# Which side chains suit a minibinder against a STAS/SEC14 domain protein?

The target is a STAS/SEC14 domain-containing protein from a Gammaproteobacteria bacterium: MPIRMRFMPQRGLLVSVAHGRLTMDDLLHHRQRVAESTHYHPGLHLLFDTRRTSAIGVSGDAVRTFAGFGQPGQRRFARMALLVGSDLHYGISRIFQAYAGQHDESTLRIIRDPGEAWRWINER

The starting design is a 63-residue minibinder: MDKELEKAAEKFIEKEAYEKVKEIQKDNGDLDDKELEKIFKKIKKALKKSFFAFNKLLYLLFS

Backbone model:
């Protein structure tokens, strides 16, 4: 399974770790698994770790889902950390954050260091 | 993707491609300017694909 999920209810946290080739279908399945979980609530924090991905791919079926992205004011998580494994992915993610318009540093952080990510995502 | 994001993406891609060409030139000092220019264009093309693919994944994950 390309994304492993671990709910930590005592911490109000979901840890998701992606491995290998990460595709749009994998993220859609992740979204579905979150919505189906009895542990999910809107106050949950997400730590999404992409350090072990070897490739990023776009599958044909994922294009339909983009038609619904960018709905203002909807947030599936109260706080999100994206843990990246390279300066390239860090730079791409920072540009997304600056120009995509709906997440600031209080709700989304792009982080290279796993200790920093852990400390921030566990803050209440 | 709006025009400001595209401008920022092109600037970022060009800077990253230039840095990679500098690394290649450092390791391969016998490459001439024509060879370096071909490499630069290939790297820009690859980075552009990677940027937009990763950007779409970020939209799905965080939107």
């Amino acid at each position: 399974m390309p994304i492993r999920m671990r709910f930590m209810p005592q911490r109000g946290l979901l840890v998701s770790v992606a491995h290998g080739r990460l595709t749009m279908d994998d993220l859609l399945h992740h979204r579905q698994r979150v919505a189906e979980s009895t542990h999910y609530h809107p106050g949950l924090h997400l730590l999404f770790d992409t350090r072990r991905t070897s490739a990023i791919g776009v599958s044909g079926d994922a294009v339909r889902t983009f038609a619904g992205f960018g709905q203002p004011g909807q947030r599936r998580f109260a706080r999100m950390a994206l843990l990246v494994g390279s300066d390239l992915h860090y730079g791409i993610s920072r540009i997304f954050q600056a120009y995509a318009g709906q997440h600031d540093e209080s709700t989304l952080r792009i982080i290279r260091d796993p200790g920093e990510a852990w400390r921030w995502i566990n803050e209440r | 993707m709006d025009k400001e994001l595209e401008k920022a993406a092109e600037k970022f891609i060009e800077k990253e491609a230039y840095e990679k060409v500098k690394e290649i030139q450092k390791d391969n000092g016998d490459l001439d300017d024509k060879e370096l220019e071909k490499i630069f264009k290939k790297i820009k093309k690859a980075l552009k694909k990677s940027f937009f693919a990763f950007n779409k994944l970020l939209y799905l994950l965080f939107s």

The site is largely hydrophobic. The binder's first helix lies against target Leu88, Ile92, Ile95 and Tyr99, while its second reaches target Met24, Leu27, Ile56, Phe96 and their neighbors. All structures and outcomes here are computed, not measured, and real binding may differ.

Each variant makes one or more swaps in the baseline, the best binder so far.

## 1. What do L57Q, F62E and S63D do together?

This variant is predicted to bind far worse, and it has no reliable pose. In the baseline, binder Leu57 rests on target Met24, Leu27 and Ile56, Phe62 sits among target Met80, Leu82, Phe96 and Leu108, and the Ser63 backbone hydrogen-bonds to target Arg31. Polar groups probably suit those greasy surfaces poorly, though no single swap can be blamed.

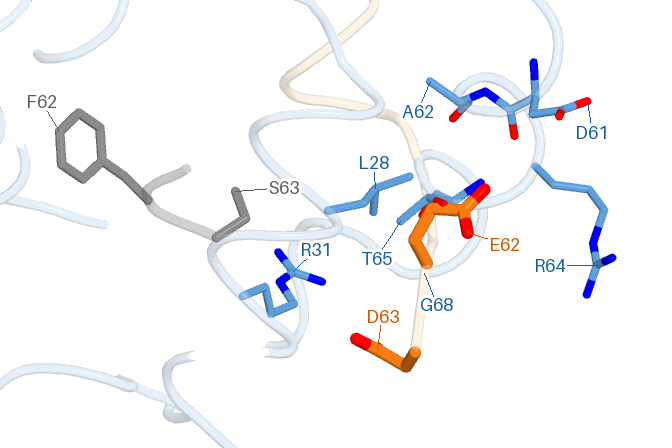
F62E and S63D overlaid on the earlier design's pose near target Leu28, Arg31 and Arg64, with old side chains gray, new ones orange and target residues blue. The close-ups each come from a single predicted structure, whose polar contacts are dashed; only those that persist from model to model count as bonds in the text.

## 2. How do L5V, F51L and L58M fare?

Predicted binding is worse, and the binder's placement becomes uncertain. Originally, binder Leu5 touches target Ile95 and Tyr99, Phe51 covers target Ile92 and Ile95, and Leu58 meets target Ser93 and Phe96. All the replacements are hydrophobic, which suggests that size or shape matters somewhere in this set.

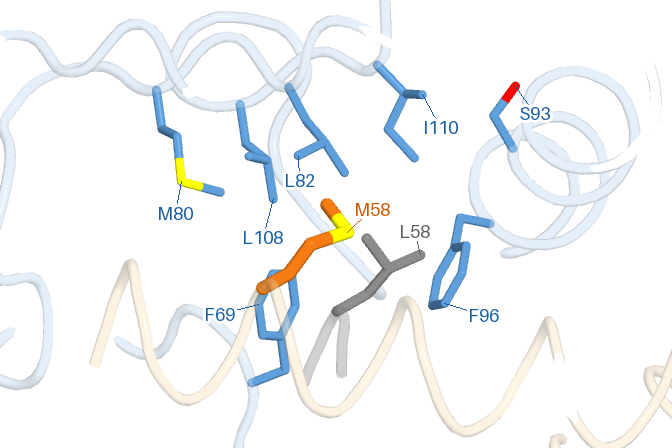
L58M with target Leu82, Ser93 and Phe96.

## 3. What happens with Y59Q?

The variant is predicted to bind about as well as the baseline. Binder Gln59 leans on target Phe96 as tyrosine does, so an aromatic ring seems optional here. The starting design stays in place.

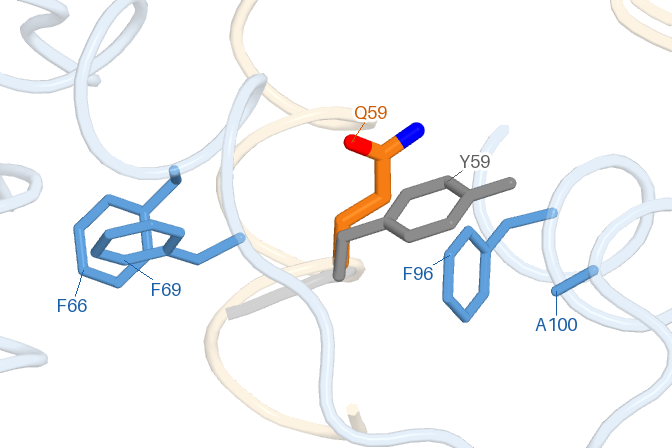
Y59Q with target Phe66 and Phe96.

## 4. What comes of F51I, L60F and F62Y?

The combination is predicted to bind much worse, with no dependable pose. It trims the binder's ring over target Ile92 and Ile95, enlarges the residue by target Met24, Leu27 and Leu28, and adds a hydroxyl to the ring beside target Leu108. Burying that hydroxyl could be costly, but the effects cannot be separated.

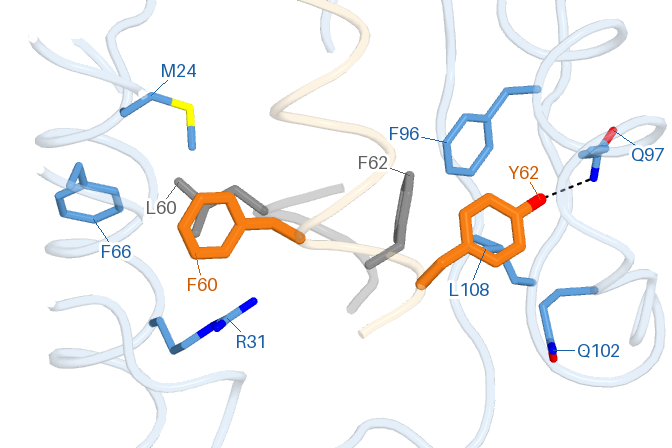
F62Y and L60F with target Met24, Arg31, Phe96 and Leu108.

## 5. What does L60Q do?

Glutamine here is predicted to bind far worse and leaves the pose unresolved. Binder Leu60 nestles against target Met24, Leu27 and Leu28, its backbone hydrogen-bonded to target Arg31. An amide in this nonpolar patch would probably give up water without finding good partners.

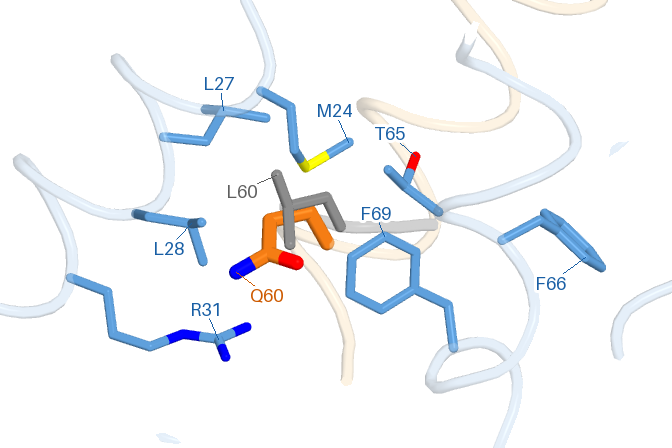
L60Q with target Met24, Leu27, Leu28 and Arg31.

## 6. How do F54W, L60F and S63N work together?

This variant is predicted to bind better and becomes the baseline. Binder Trp54 keeps the contacts with target Ile56, His89 and Ile92, reaches target Thr50, and hydrogen-bonds to target Ser93, which a phenylalanine ring cannot do.

Binder Phe60 retains leucine's contacts and adds packing against target Arg31 and Phe66. Binder Asn63 trades a backbone hydrogen bond to target Arg31 for one to Arg76, and also bonds to target Gln102. The unchanged binder Asn55 now touches target Phe96. This variant alone cannot show which swap helps.

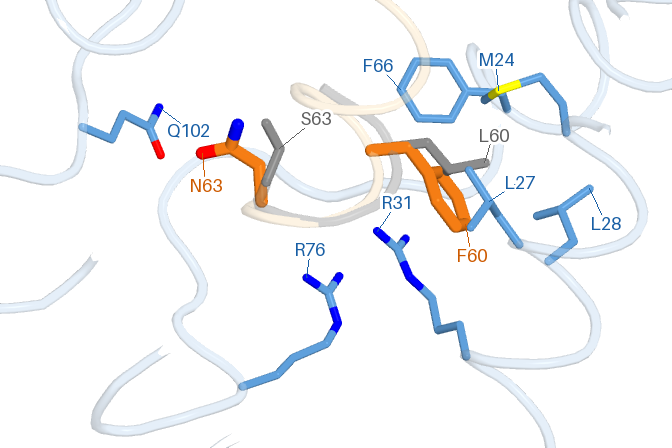
L60F and S63N with target Met24, Arg31, Phe66, Arg76 and Gln102.

## 7. What is the effect of E19R?

Predicted binding is essentially unchanged, so the baseline keeps Glu19. Neither side chain at this position in the binder's first helix makes lasting contact with the target, which probably explains the indifference to charge.

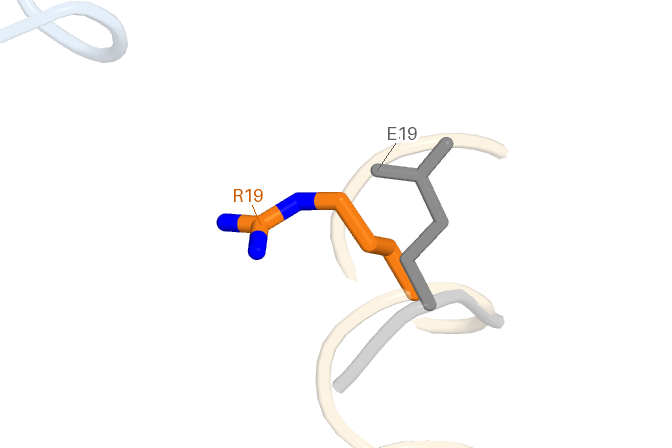
E19R, with no target residue near enough to draw.

## 8. How does F12I fare?

With isoleucine, the design is predicted to bind worse. Binder Phe12 spreads across target Leu88, Gly91, Ile92 and Ile95, whereas Ile12 reaches only Gly91 and Ile95. A broad ring appears to cover this helix face better, including the space left by glycine.

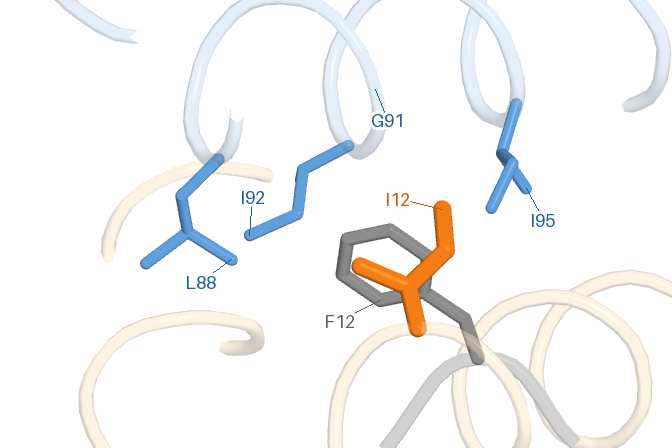
F12I with target Leu88, Gly91, Ile92 and Ile95.

## 9. What does E4K change?

The prediction shows little difference, and the swap is left behind. Binder Glu4 and Lys4 both lie against target Tyr99, so the contact probably relies on the side chain's carbon stem rather than its charge.

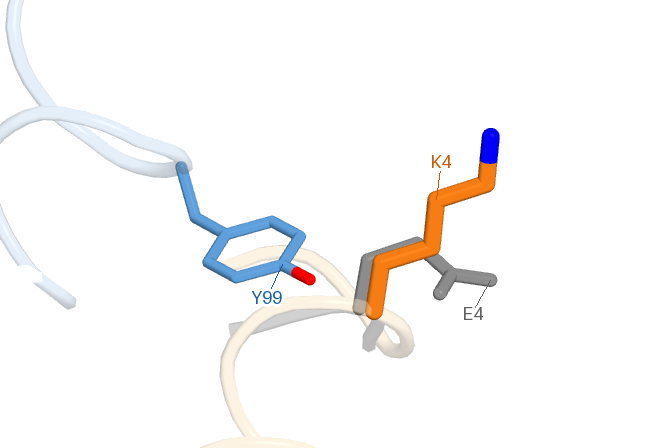
E4K with target Tyr99.

## 10. What happens with L58R?

Predicted binding is far worse, and no trustworthy pose remains. Binder Leu58 tucks against target Leu82, Ser93 and Phe96. Arginine would push a longer, charged side chain into this mostly nonpolar spot, likely at a cost in both fit and lost hydration.

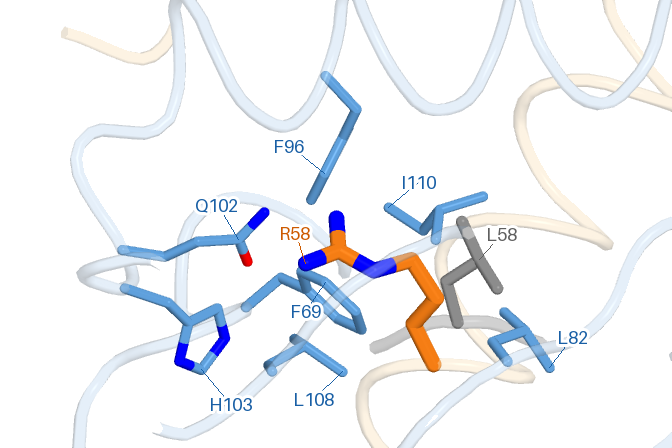
L58R with target Leu82, Phe96 and Leu108.

## 11. What comes of F12T?

The threonine variant is predicted to bind worse. Binder Thr12 only grazes target Leu88 and Ile95, losing Gly91 and Ile92. Binder Glu16 picks up contact with target Leu88 while binder Leu47 loses it. As with isoleucine, a smaller side chain seems unable to replace the ring.

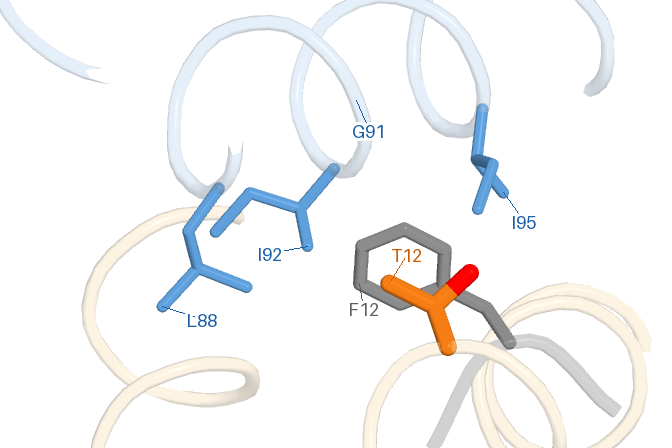
F12T with target Leu88, Gly91, Ile92 and Ile95.

## 12. What does L5I do?

This swap is predicted to make binding worse. Binder Leu5 and Ile5 both touch target Tyr99, so the contacts do not explain the loss. Isoleucine branches closer to the backbone and may sit less comfortably in the helix.

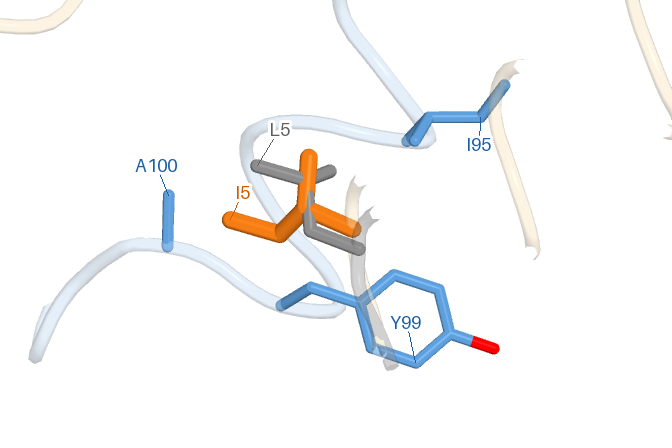
L5I with target Ile95, Tyr99 and Ala100.

## 13. How do M1Y, F51E and K56M fare together?

The design is predicted to bind much worse and cannot be placed reliably. In the baseline, binder Met1 touches target Ala100, Lys56 brushes target Met24, and Phe51 covers target Ile92 and Ile95. A charge against those isoleucines is a plausible cause, though it is not tested alone.

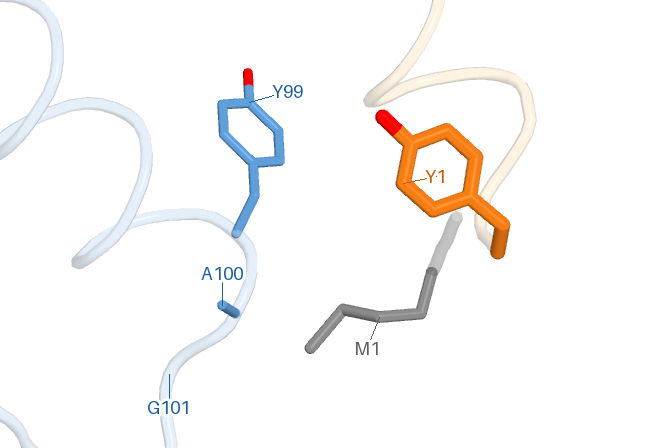
M1Y overlaid on the earlier design's pose, with target Tyr99, Ala100 and Gly101.

## 14. What is the effect of F60A?

Alanine is predicted to bind about as well, and Phe60 stays. Binder Ala60 keeps target Met24 and the backbone hydrogen bond to target Arg31, but loses packing against target Leu27, Leu28, Arg31 and Phe66. Given the glutamine result on the starting design, nonpolar character seems to matter more here than bulk.

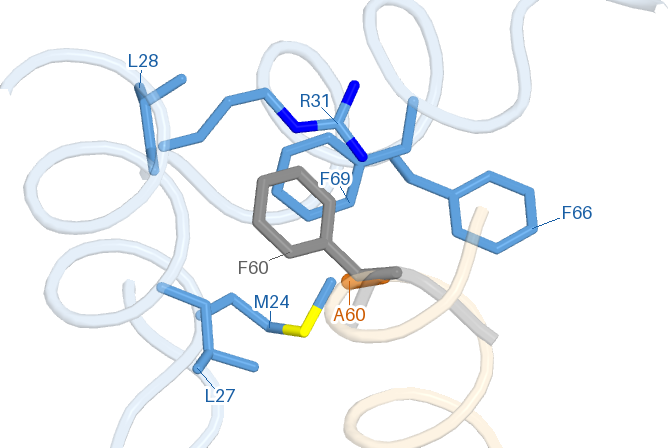
F60A with target Met24, Leu27, Leu28, Arg31 and Phe66.

## 15. What happens with W54F?

Returning to phenylalanine is predicted to bind worse. Binder Phe54 still meets target Ile56, His89 and Ile92, but loses Thr50 and the hydrogen bond to Ser93. Binder Ala53 and Leu57 also lose touch with target Ile56 and Leu22, respectively. This isolates a benefit from tryptophan, probably through its larger ring and its NH donor.

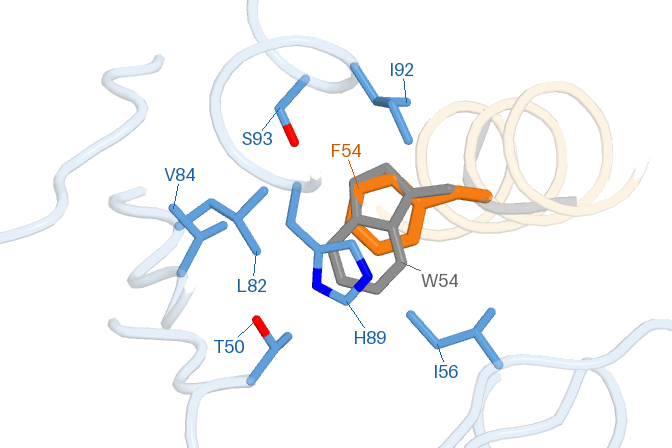
W54F with target Thr50, Ile56, His89, Ile92 and Ser93.

## 16. What does E4Q change?

Predicted binding holds level, and the baseline stands. Binder Gln4 rests on target Tyr99 just as glutamate does. Negative, positive and neutral side chains all appear acceptable here.

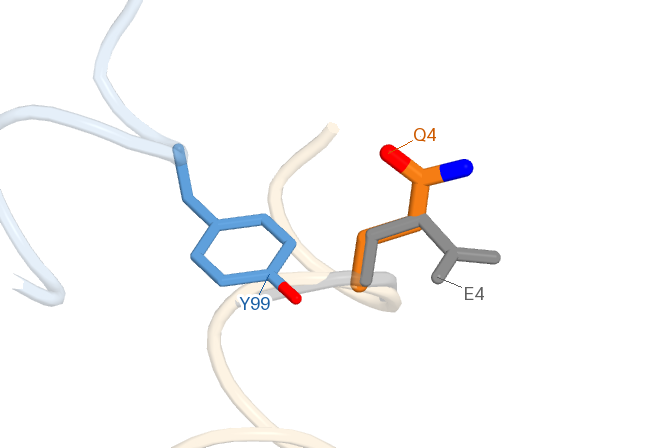
E4Q with target Tyr99.

## 17. How does Y59E fare?

Glutamate is predicted to bind better, and the swap is carried forward. Binder Tyr59 contacts target Phe66 and Phe96, while Glu59 only skims Phe96, and binder Asn63 loses its backbone bond to target Arg76. These contacts do not explain the gain. Since glutamine makes no difference on the starting design, charge may play a part.

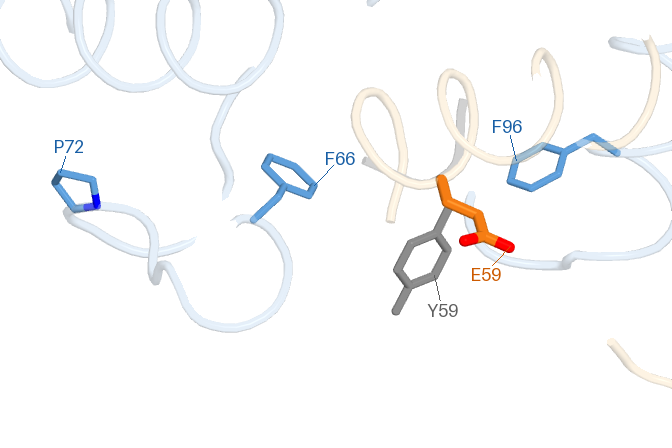
Y59E with target Phe66, Pro72 and Phe96.

## 18. What does N55F do?

The design is predicted to bind better, giving a new baseline. Binder Asn55 touches only target Phe96, whereas Phe55 also covers Ile95 and Ala100. The ring likely buries more of this hydrophobic helix face than the small amide can. Meanwhile, binder Asn63 gains contact with target Phe96, and binder Phe60 loses target Phe66.

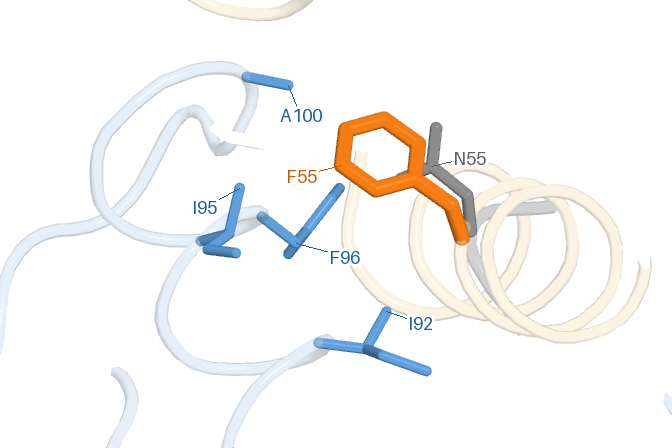
N55F with target Ile95, Phe96 and Ala100.

## 19. What comes of A53E?

Predicted binding stays much the same, so Ala53 remains. Binder Ala53 and Glu53 both touch target Ile56, and the added charge can presumably point toward water.

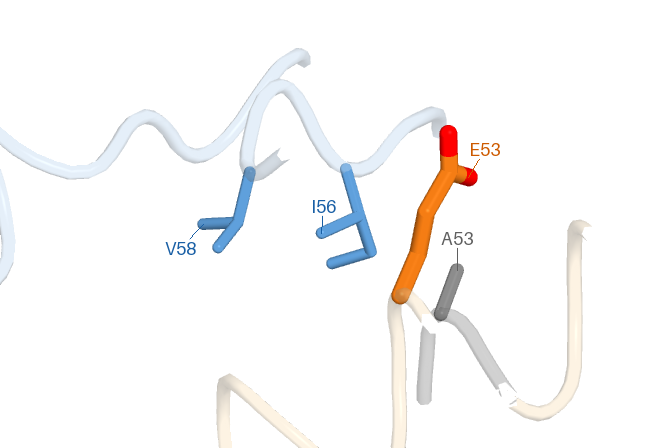
A53E with target Ile56 and Val58.

## What does this target want from a binder?

The best design is variant 18, carrying F54W, N55F, Y59E, L60F and S63N. It is predicted to bind far better than the starting design, with a confidently modelled interface.

Its sequence is: MDKELEKAAEKFIEKEAYEKVKEIQKDNGDLDDKELEKIFKKIKKALKKSFFAWFKLLEFLFN

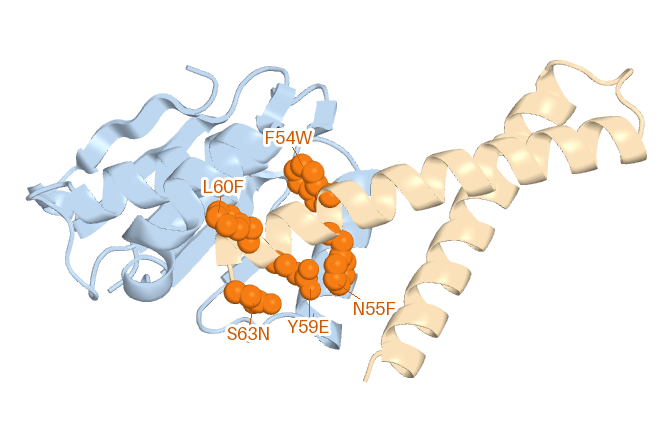
The final complex, with the target pale blue, the binder pale orange and side chains that differ from the start as orange spheres.

The predictions favor large aromatic side chains at particular binder positions: Phe12 across target Leu88 to Ile95, Trp54 hydrogen-bonded to target Ser93, and Phe55 over target Ile95, Phe96 and Ala100. They also favor leucine at binder position 5, beside target Tyr99, and at 58, against target Ser93 and Phe96.

Binder Phe51, Leu57, Leu61 and Phe62 extend the hydrophobic interface, and Asn63 hydrogen-bonds to the target backbone at Ala100 and Gln102, though none is tested alone. Binder position 60 accepts small or large nonpolar residues, position 59 does better with glutamate than tyrosine, and positions 4, 19 and 53 tolerate the swaps tried.

The predictions argue against smaller side chains at binder positions 12 and 54, isoleucine at 5, and polar or charged groups in the hydrophobic center, such as arginine at 58 or glutamine at 60.